# Tuning a minibinder against a filamentous hemagglutinin domain protein

The target is a filamentous hemagglutinin N-terminal domain-containing protein from Pseudomonadota.

Target sequence, possibly a single domain: INQHTDKLITNWQDFSVAGGERVSFKQPDVKSVALNRVIGTNGSQIHGQIDANGKVFVVNPNGVVFGAGAQVNVGGLVASTKDISDKDFLAGTYRFSGTSGHSVENAGTITAAEGGSVALLG

Starting minibinder: NIIRVYDDDGNEVLALFLGKNPDEDNLAINAQLIEAAIADDDDDEVDVRFVNGRLIIRVDKLSRPHTLQKGDTTRTLTEGEIVVLNI

Predicted starting complex, target first:
Amino acid sequence: INQHTDKLITNWQDFSVAGGERVSFKQPDVKSVALNRVIGTNGSQIHGQIDANGKVFVVNPNGVVFGAGAQVNVGGLVASTKDISDKDFLAGTYRFSGTSGHSVENAGTITAAEGGSVALLG
Amino acid sequence: NIIRVYDDDGNEVLALFLGKNPDEDNLAINAQLIEAAIADDDDDEVDVRFVNGRLIIRVDKLSRPHTLQKGDTTRTLTEGEIVVLNI
Repeated sequence: INQHTDKLITNWQDFSVAGGERVSFKQPDVKSVALNRVIGTNGSQIHGQIDANGKVFVVNPNGVVFGAGAQVNVGGLVASTKDISDKDFLAGTYRFSGTSGHSVENAGTITAAEGGSVALLG
Repeated sequence: NIIRVYDDDGNEVLALFLGKNPDEDNLAINAQLIEAAIADDDDDEVDVRFVNGRLIIRVDKLSRPHTLQKGDTTRTLTEGEIVVLNI
């Protein structure tokens, strides 16, 4: 995924990364943020690799699961079952809200790189 | 370094993994996420910020108590309290 702006919003029917797959976000700089909102009905299954030089949000009210083999190499990650409006995201107001019967689960090892962070909300 | 937030039913609603020397943009994002995890009612009023290596949480209004965990330290968040944790 090539991002040419400081912020990108992408609405997905499904967002999952199979074992052996790699999804790379090439962003203009380390402050860039990509919002990946899932509007479909399936939870996100992350068993492969996610790489980004900036920040990546994965928003899926149907749940997000990081498998045992998942690798996350990003400047910052937010995985959330709560939603955020396009307006708030673009304004830099990260106001997440909503309730779901699903959660963000991690069966693997998550470590935050120096200077970075990983947040699992929901 | 892991910060966790639990609701009053004991469910983990936030797990925050902080790397060494987090950048200001990540800290600003994460402060708002902690706020969202704690203030789950429209009437709740919670202010969260990271200042000089410290997490500061001011709980002005909170309808349901929440629990904050950092390492071996556990703090119950109640209305009218200011909580300061070193990170």

All structures and binding effects here are computed rather than measured, and may be mistaken.

## 1. V13A/F17L/K20N/L33F

Predicted binding is weaker with V13A/F17L/K20N/L33F, so the starting design remains the incumbent. On the binder's strand, Leu17 keeps target Val118 but loses Phe17's contacts with target Ile110 and Leu120. On its helix, Phe33 reaches more hydrophobic residues than leucine did, yet binder Asp23 loses its salt bridge to target Lys55. Either loss could matter, while binder positions 13 and 20 keep their backbone hydrogen bonds.

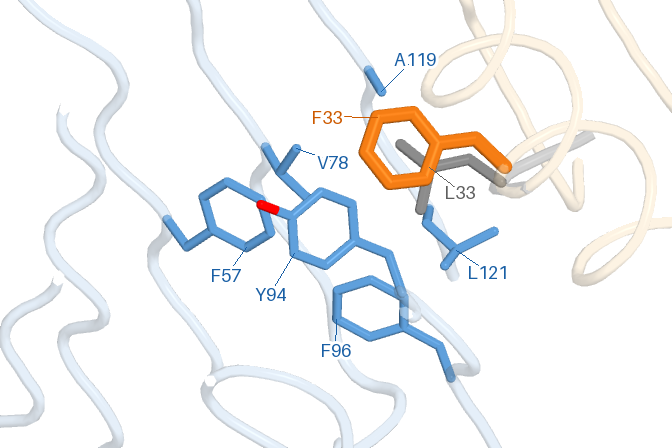
L33F among target Phe57, Val78, Tyr94 and Phe96, with the old side chain gray, the new one orange and the target blue. Only one of the repeated predictions is pictured each time, with dashes for its possible hydrogen bonds; only those that persist from model to model count as bonds in the text.

## 2. A15L/F17M/P22M/N30D

A15L/F17M/P22M/N30D is predicted to strengthen binding and becomes the incumbent. In the binder's loop, Met22 lies against target Gly115, Gly116 and Ser117, a stretch that proline only grazed. That closer fit may help, though no substitution is isolated. Binder Leu15 still meets target Leu120, Asp30 preserves a hydrogen bond to target Ser117, and Met17 keeps only target Val118 of phenylalanine's partners.

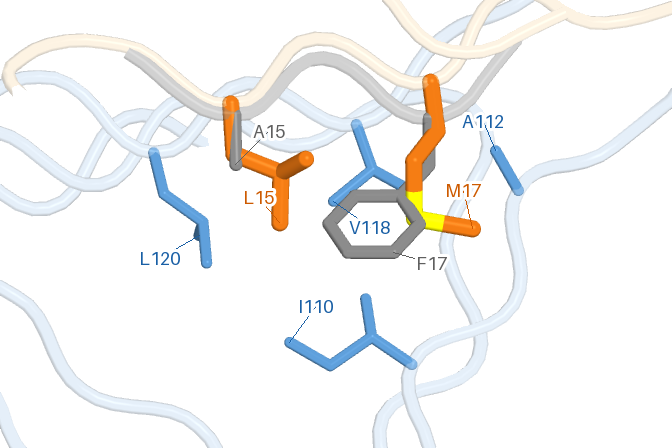
F17M and A15L beside target Ile110, Val118 and Leu120.

## 3. D23A/I29L

D23A/I29L leaves predicted binding about the same and is not kept. Binder Ala23 loses a backbone hydrogen bond to target Gly115, and Leu29 in the helix trades target Lys55 for Phe57. Binder Asp25 and Asn26 form polar contacts with that lysine, perhaps compensating.

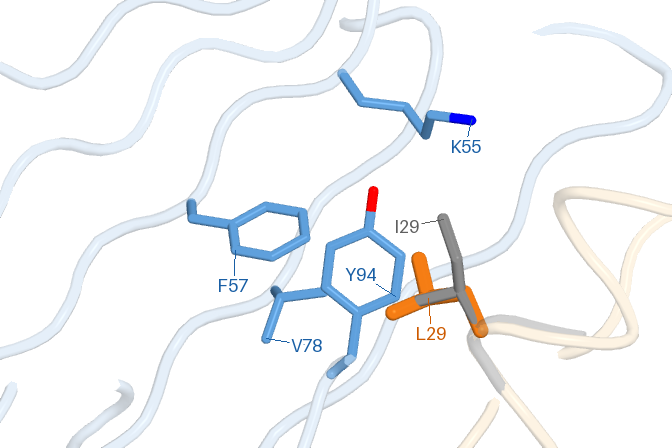
I29L near target Lys55, Phe57 and Tyr94.

## 4. I29V/L33F/A36G

The helix substitutions I29V/L33F/A36G are expected to hurt. The shorter Val29 no longer reaches target Lys55, and Gly36 lacks the methyl group that touched target Phe96. Glycine also tends to loosen helices. Binder Phe33 again broadens its contacts without rescuing the mutant.

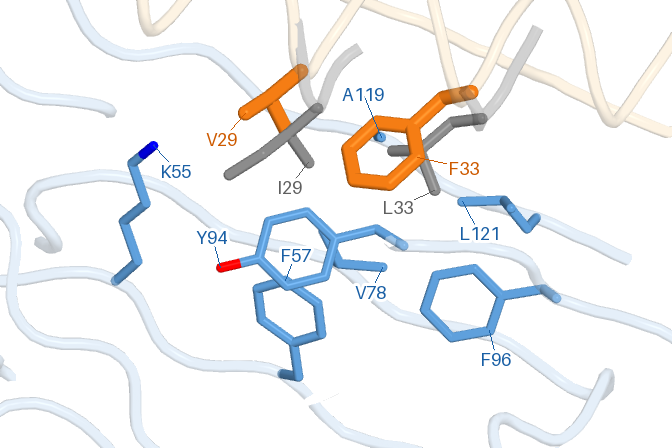
L33F and I29V with target Lys55, Val78, Tyr94 and Phe96.

## 5. D23T/N26T

D23T/N26T is predicted to stabilize the complex, and both substitutions carry forward. Where the binder's loop enters the helix, Thr23 nestles against target Gly115 and adds a hydrogen bond to its backbone. Binder Thr26 gains a hydrogen bond to target Lys55 and contact with target Gly116, while binder Asp25 forms a salt bridge to the same lysine. Glycines leave their backbone accessible, which plausibly suits threonine's short reach and hydroxyl group.

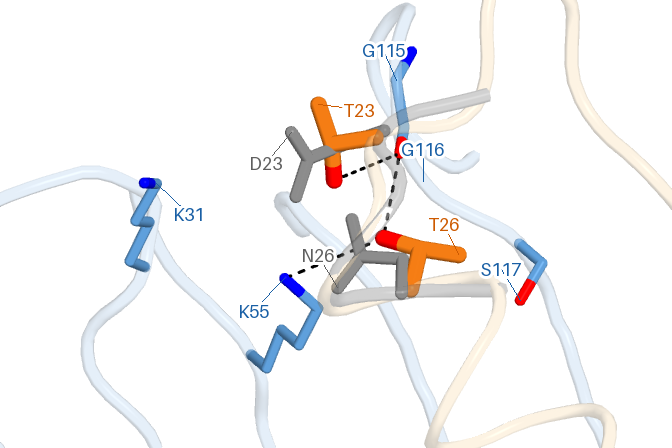
N26T and D23T beside target Lys55, Gly115 and Gly116.

## 6. V13Y/M17R/D25W

With V13Y/M17R/D25W, predicted binding is much weaker. Binder Arg17 finds a hydrogen bond to the backbone of target Ile110, but brings a charge next to hydrophobic target Val118. Binder Trp25 touches target Lys55 without the salt bridge that aspartate made, and Thr23 loses its added bond to target Gly115. A poorly placed charge and lost polar pairings may share the blame.

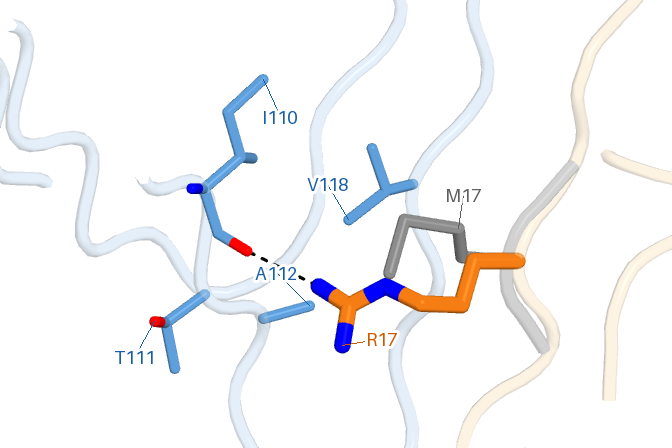
M17R near target Ile110, Ala112 and Val118.

## 7. L18I/N21Y/M22I/A37G

L18I/N21Y/M22I/A37G is predicted to weaken binding sharply. No reliable bound arrangement emerges, so new contacts cannot explain why. In the incumbent's loop, Asn21 hydrogen-bonds to target Glu114 and Met22 rests against target Gly115, so disturbing these is one possible cause.

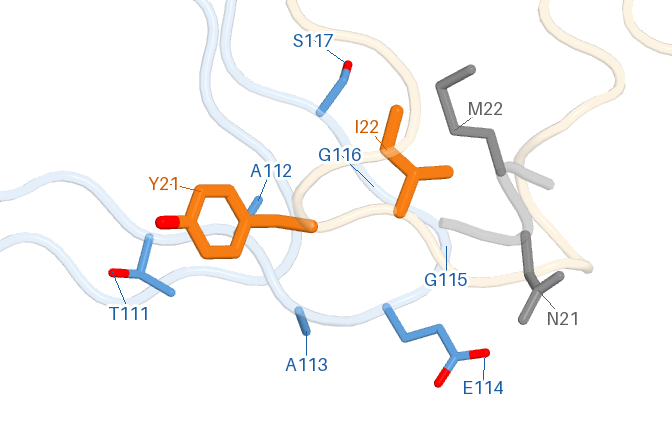
N21Y and M22I, overlaid on the incumbent's pose, near target Glu114, Gly115 and Gly116.

## 8. I29M/I82T

Little change is expected from I29M/I82T, and the incumbent stays. Binder Met29 retains target Lys55, Phe57 and Tyr94 and also reaches Val78, suggesting that this patch accepts a flexible hydrophobic chain without rewarding the extra reach. Binder position 82 makes no lasting target contact before or after.

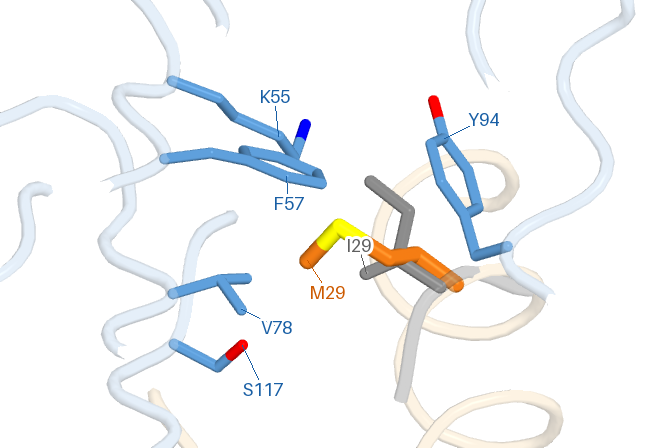
I29M among target Lys55, Phe57, Val78 and Tyr94.

## 9. L14K/A36P

L14K/A36P is predicted to destabilize the complex severely. The binder can no longer be placed with confidence, so any explanation is tentative. Lysine puts a charge where binder Leu14 met target Leu121, and proline may distort the helix where binder Ala36 met target Phe96.

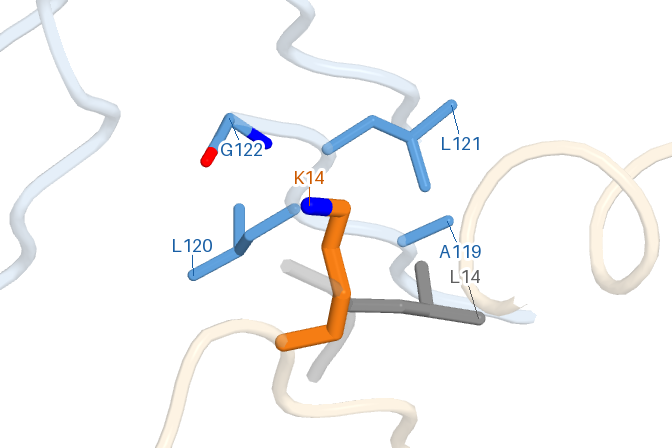
L14K beside target Ala119, Leu120 and Leu121.

## 10. L15Q/M22P/T23D/D30A

Predicted binding weakens with L15Q/M22P/T23D/D30A. Restoring binder Pro22 and Asp23 loosens the fit around target Gly115, and Ala30 cannot hydrogen-bond to target Ser117. Target Lys55 pairs with Asp23 but loses binder Asp25 and Thr26. These losses seem to outweigh the contact that Gln15 gains with target Leu120.

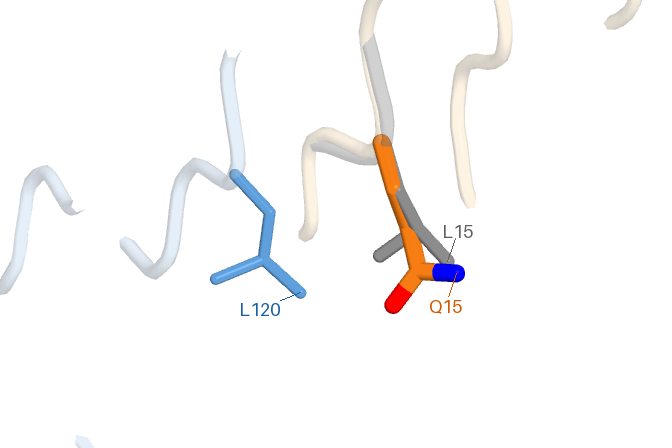
L15Q next to target Leu120.

## 11. A36S/K70F/I82T

A36S/K70F/I82T is expected to help, and this mutant takes over as incumbent. Binder Ser36 stays against target Phe96 and adds a hydrogen bond to its backbone. That makes the small hydroxyl a likely contributor, since binder Phe70 and Thr82 have no persistent target contact, though indirect effects from them cannot be excluded.

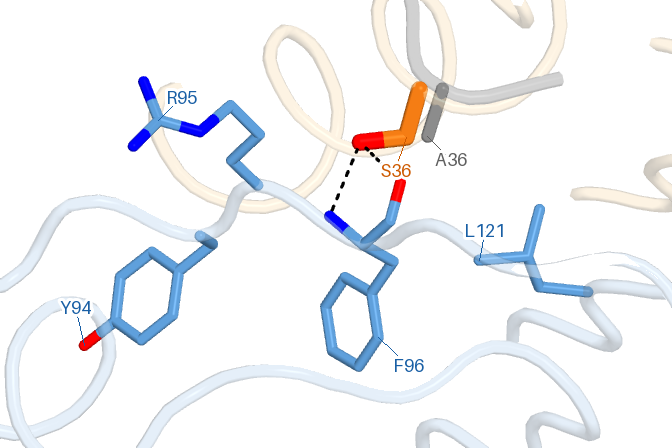
A36S near target Tyr94, Arg95 and Phe96.

## 12. E12Q/L15H/L18R/K20S

E12Q/L15H/L18R/K20S is predicted to weaken binding. Binder His15 gains contact with target Leu120, Ser20 keeps the backbone bond to target Gly115, and binder Gln12 and Arg18 remain peripheral. The substituted sites offer no clear explanation, although binder Thr26 does lose its hydrogen bond to target Lys55.

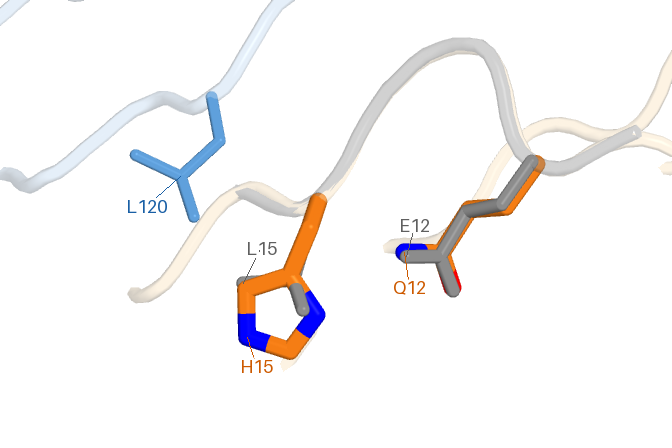
L15H and E12Q with target Leu120.

## 13. I29M/L33I/R49E

Predicted binding holds steady with I29M/L33I/R49E, which is not adopted. Binder Ile33 keeps target Val78 and Phe96 and adds Ala119, while Met29 again extends to target Val78. Binder Glu49 has no stable target partner. This face of the helix appears to tolerate swaps among similarly sized hydrophobic residues.

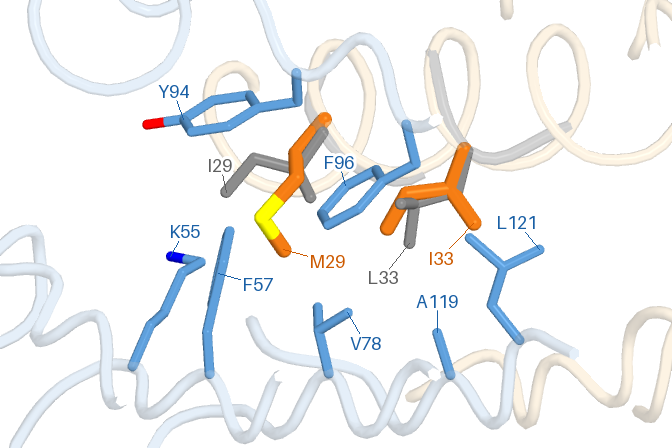
L33I and I29M among target Phe57, Val78, Phe96 and Ala119.

## 14. M22T/I29R/L33H

M22T/I29R/L33H is expected to hurt badly. Binder Arg29 leaves target Lys55 and Phe57 and bonds to the backbone of target Gly92, while His33 sets a polar ring among target Val78, Tyr94 and Phe96. Burying polar groups here is probably costly. In the loop, Thr22 gains a hydrogen bond to target Gly115, but binder Thr23 loses its own bonds there.

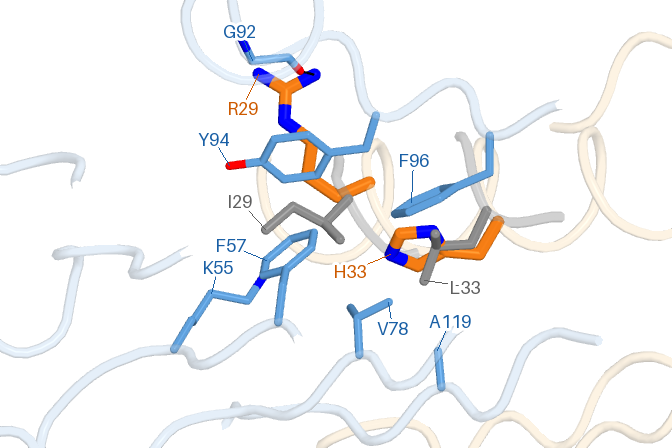
L33H and I29R with target Phe57, Gly92, Tyr94 and Phe96.

## 15. M17F/K20Q/S36V

Much weaker binding is predicted for M17F/K20Q/S36V. Binder Val36 still touches target Phe96 but cannot make serine's hydrogen bond, and Thr23 loses a bond to target Gly115. Binder Phe17 does not recover its original reach to target Ile110 and Leu120, and Gln20 keeps its backbone bond. The missing hydrogen bonds may explain part of the drop.

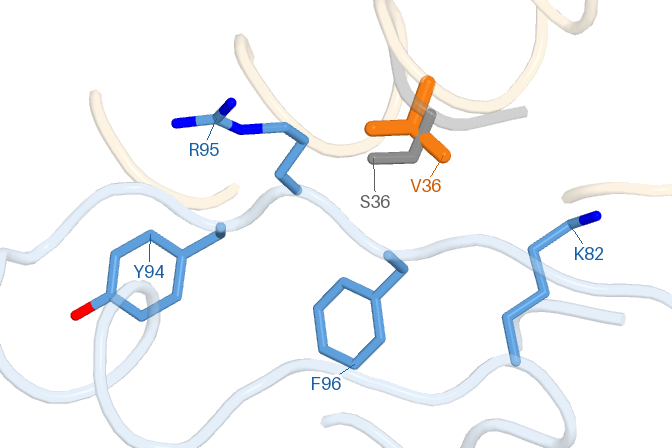
S36V near target Lys82, Tyr94 and Phe96.

## 16. E12Q/I29L/Q32H

E12Q/I29L/Q32H is predicted to be roughly neutral, leaving the incumbent in place. Binder His32 gives up glutamine's hydrogen bond to the backbone of target Tyr94 but gains contact with target Thr93. Binder Leu29 adds target Val78, and Gln12 stays at the fringe. The gains and the loss may cancel.

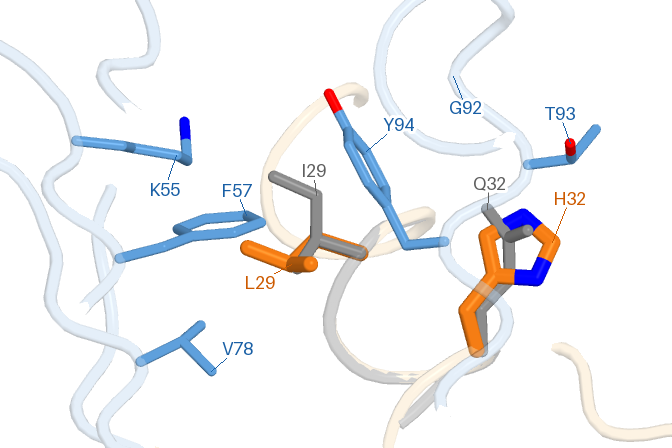
I29L and Q32H beside target Phe57, Val78, Thr93 and Tyr94.

## What this target wants

The best design is mutant 11, with far stronger predicted binding than the start. It carries A15L/F17M/P22M/D23T/N26T/N30D/A36S/K70F/I82T.

Final sequence: NIIRVYDDDGNEVLLLMLGKNMTEDTLAIDAQLIESAIADDDDDEVDVRFVNGRLIIRVDKLSRPHTLQFGDTTRTLTEGETVVLNI

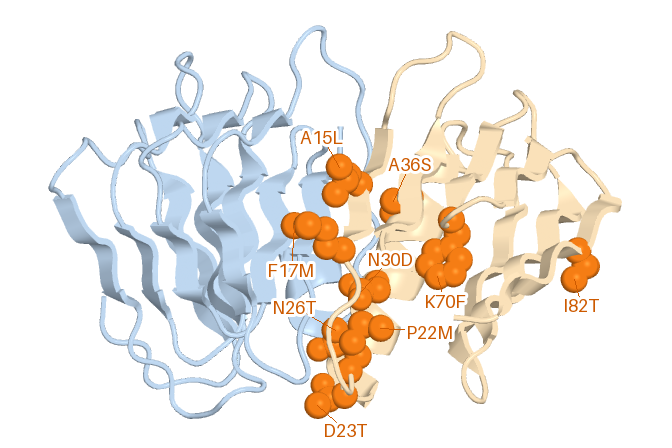
The final complex, with the target pale blue, the binder pale orange and side chains that differ from the start as orange spheres.

The predictions favor a binder strand, residues 13 to 17, paired through its backbone with target Val118, Leu120 and Gly122, and carrying hydrophobic Leu14, Leu16 and Met17. The following loop does best hugging target Glu114 to Gly116, using Asn21, Met22 and small hydrogen-bonding threonines at 23 and, just inside the helix, 26.

Along the helix, the favored pattern pairs binder Asp25 with target Lys55 and a hydrogen-bonding residue at 30 with target Ser117. Medium-sized hydrophobic side chains at 29 and 33 cover target Phe57, Val78, Tyr94 and Phe96, and a serine at 36 reaches the target backbone.

Because substitutions came in groups, the warnings are inferences. The predictions disfavor positive charges at binder positions 14, 17 and 29, aromatic rings at 33, and glycine, proline or valine at 36. Touching more of the target is not enough: the favored designs keep hydrophobic side chains on the hydrophobic patch and offer short polar ones to the exposed backbone around it.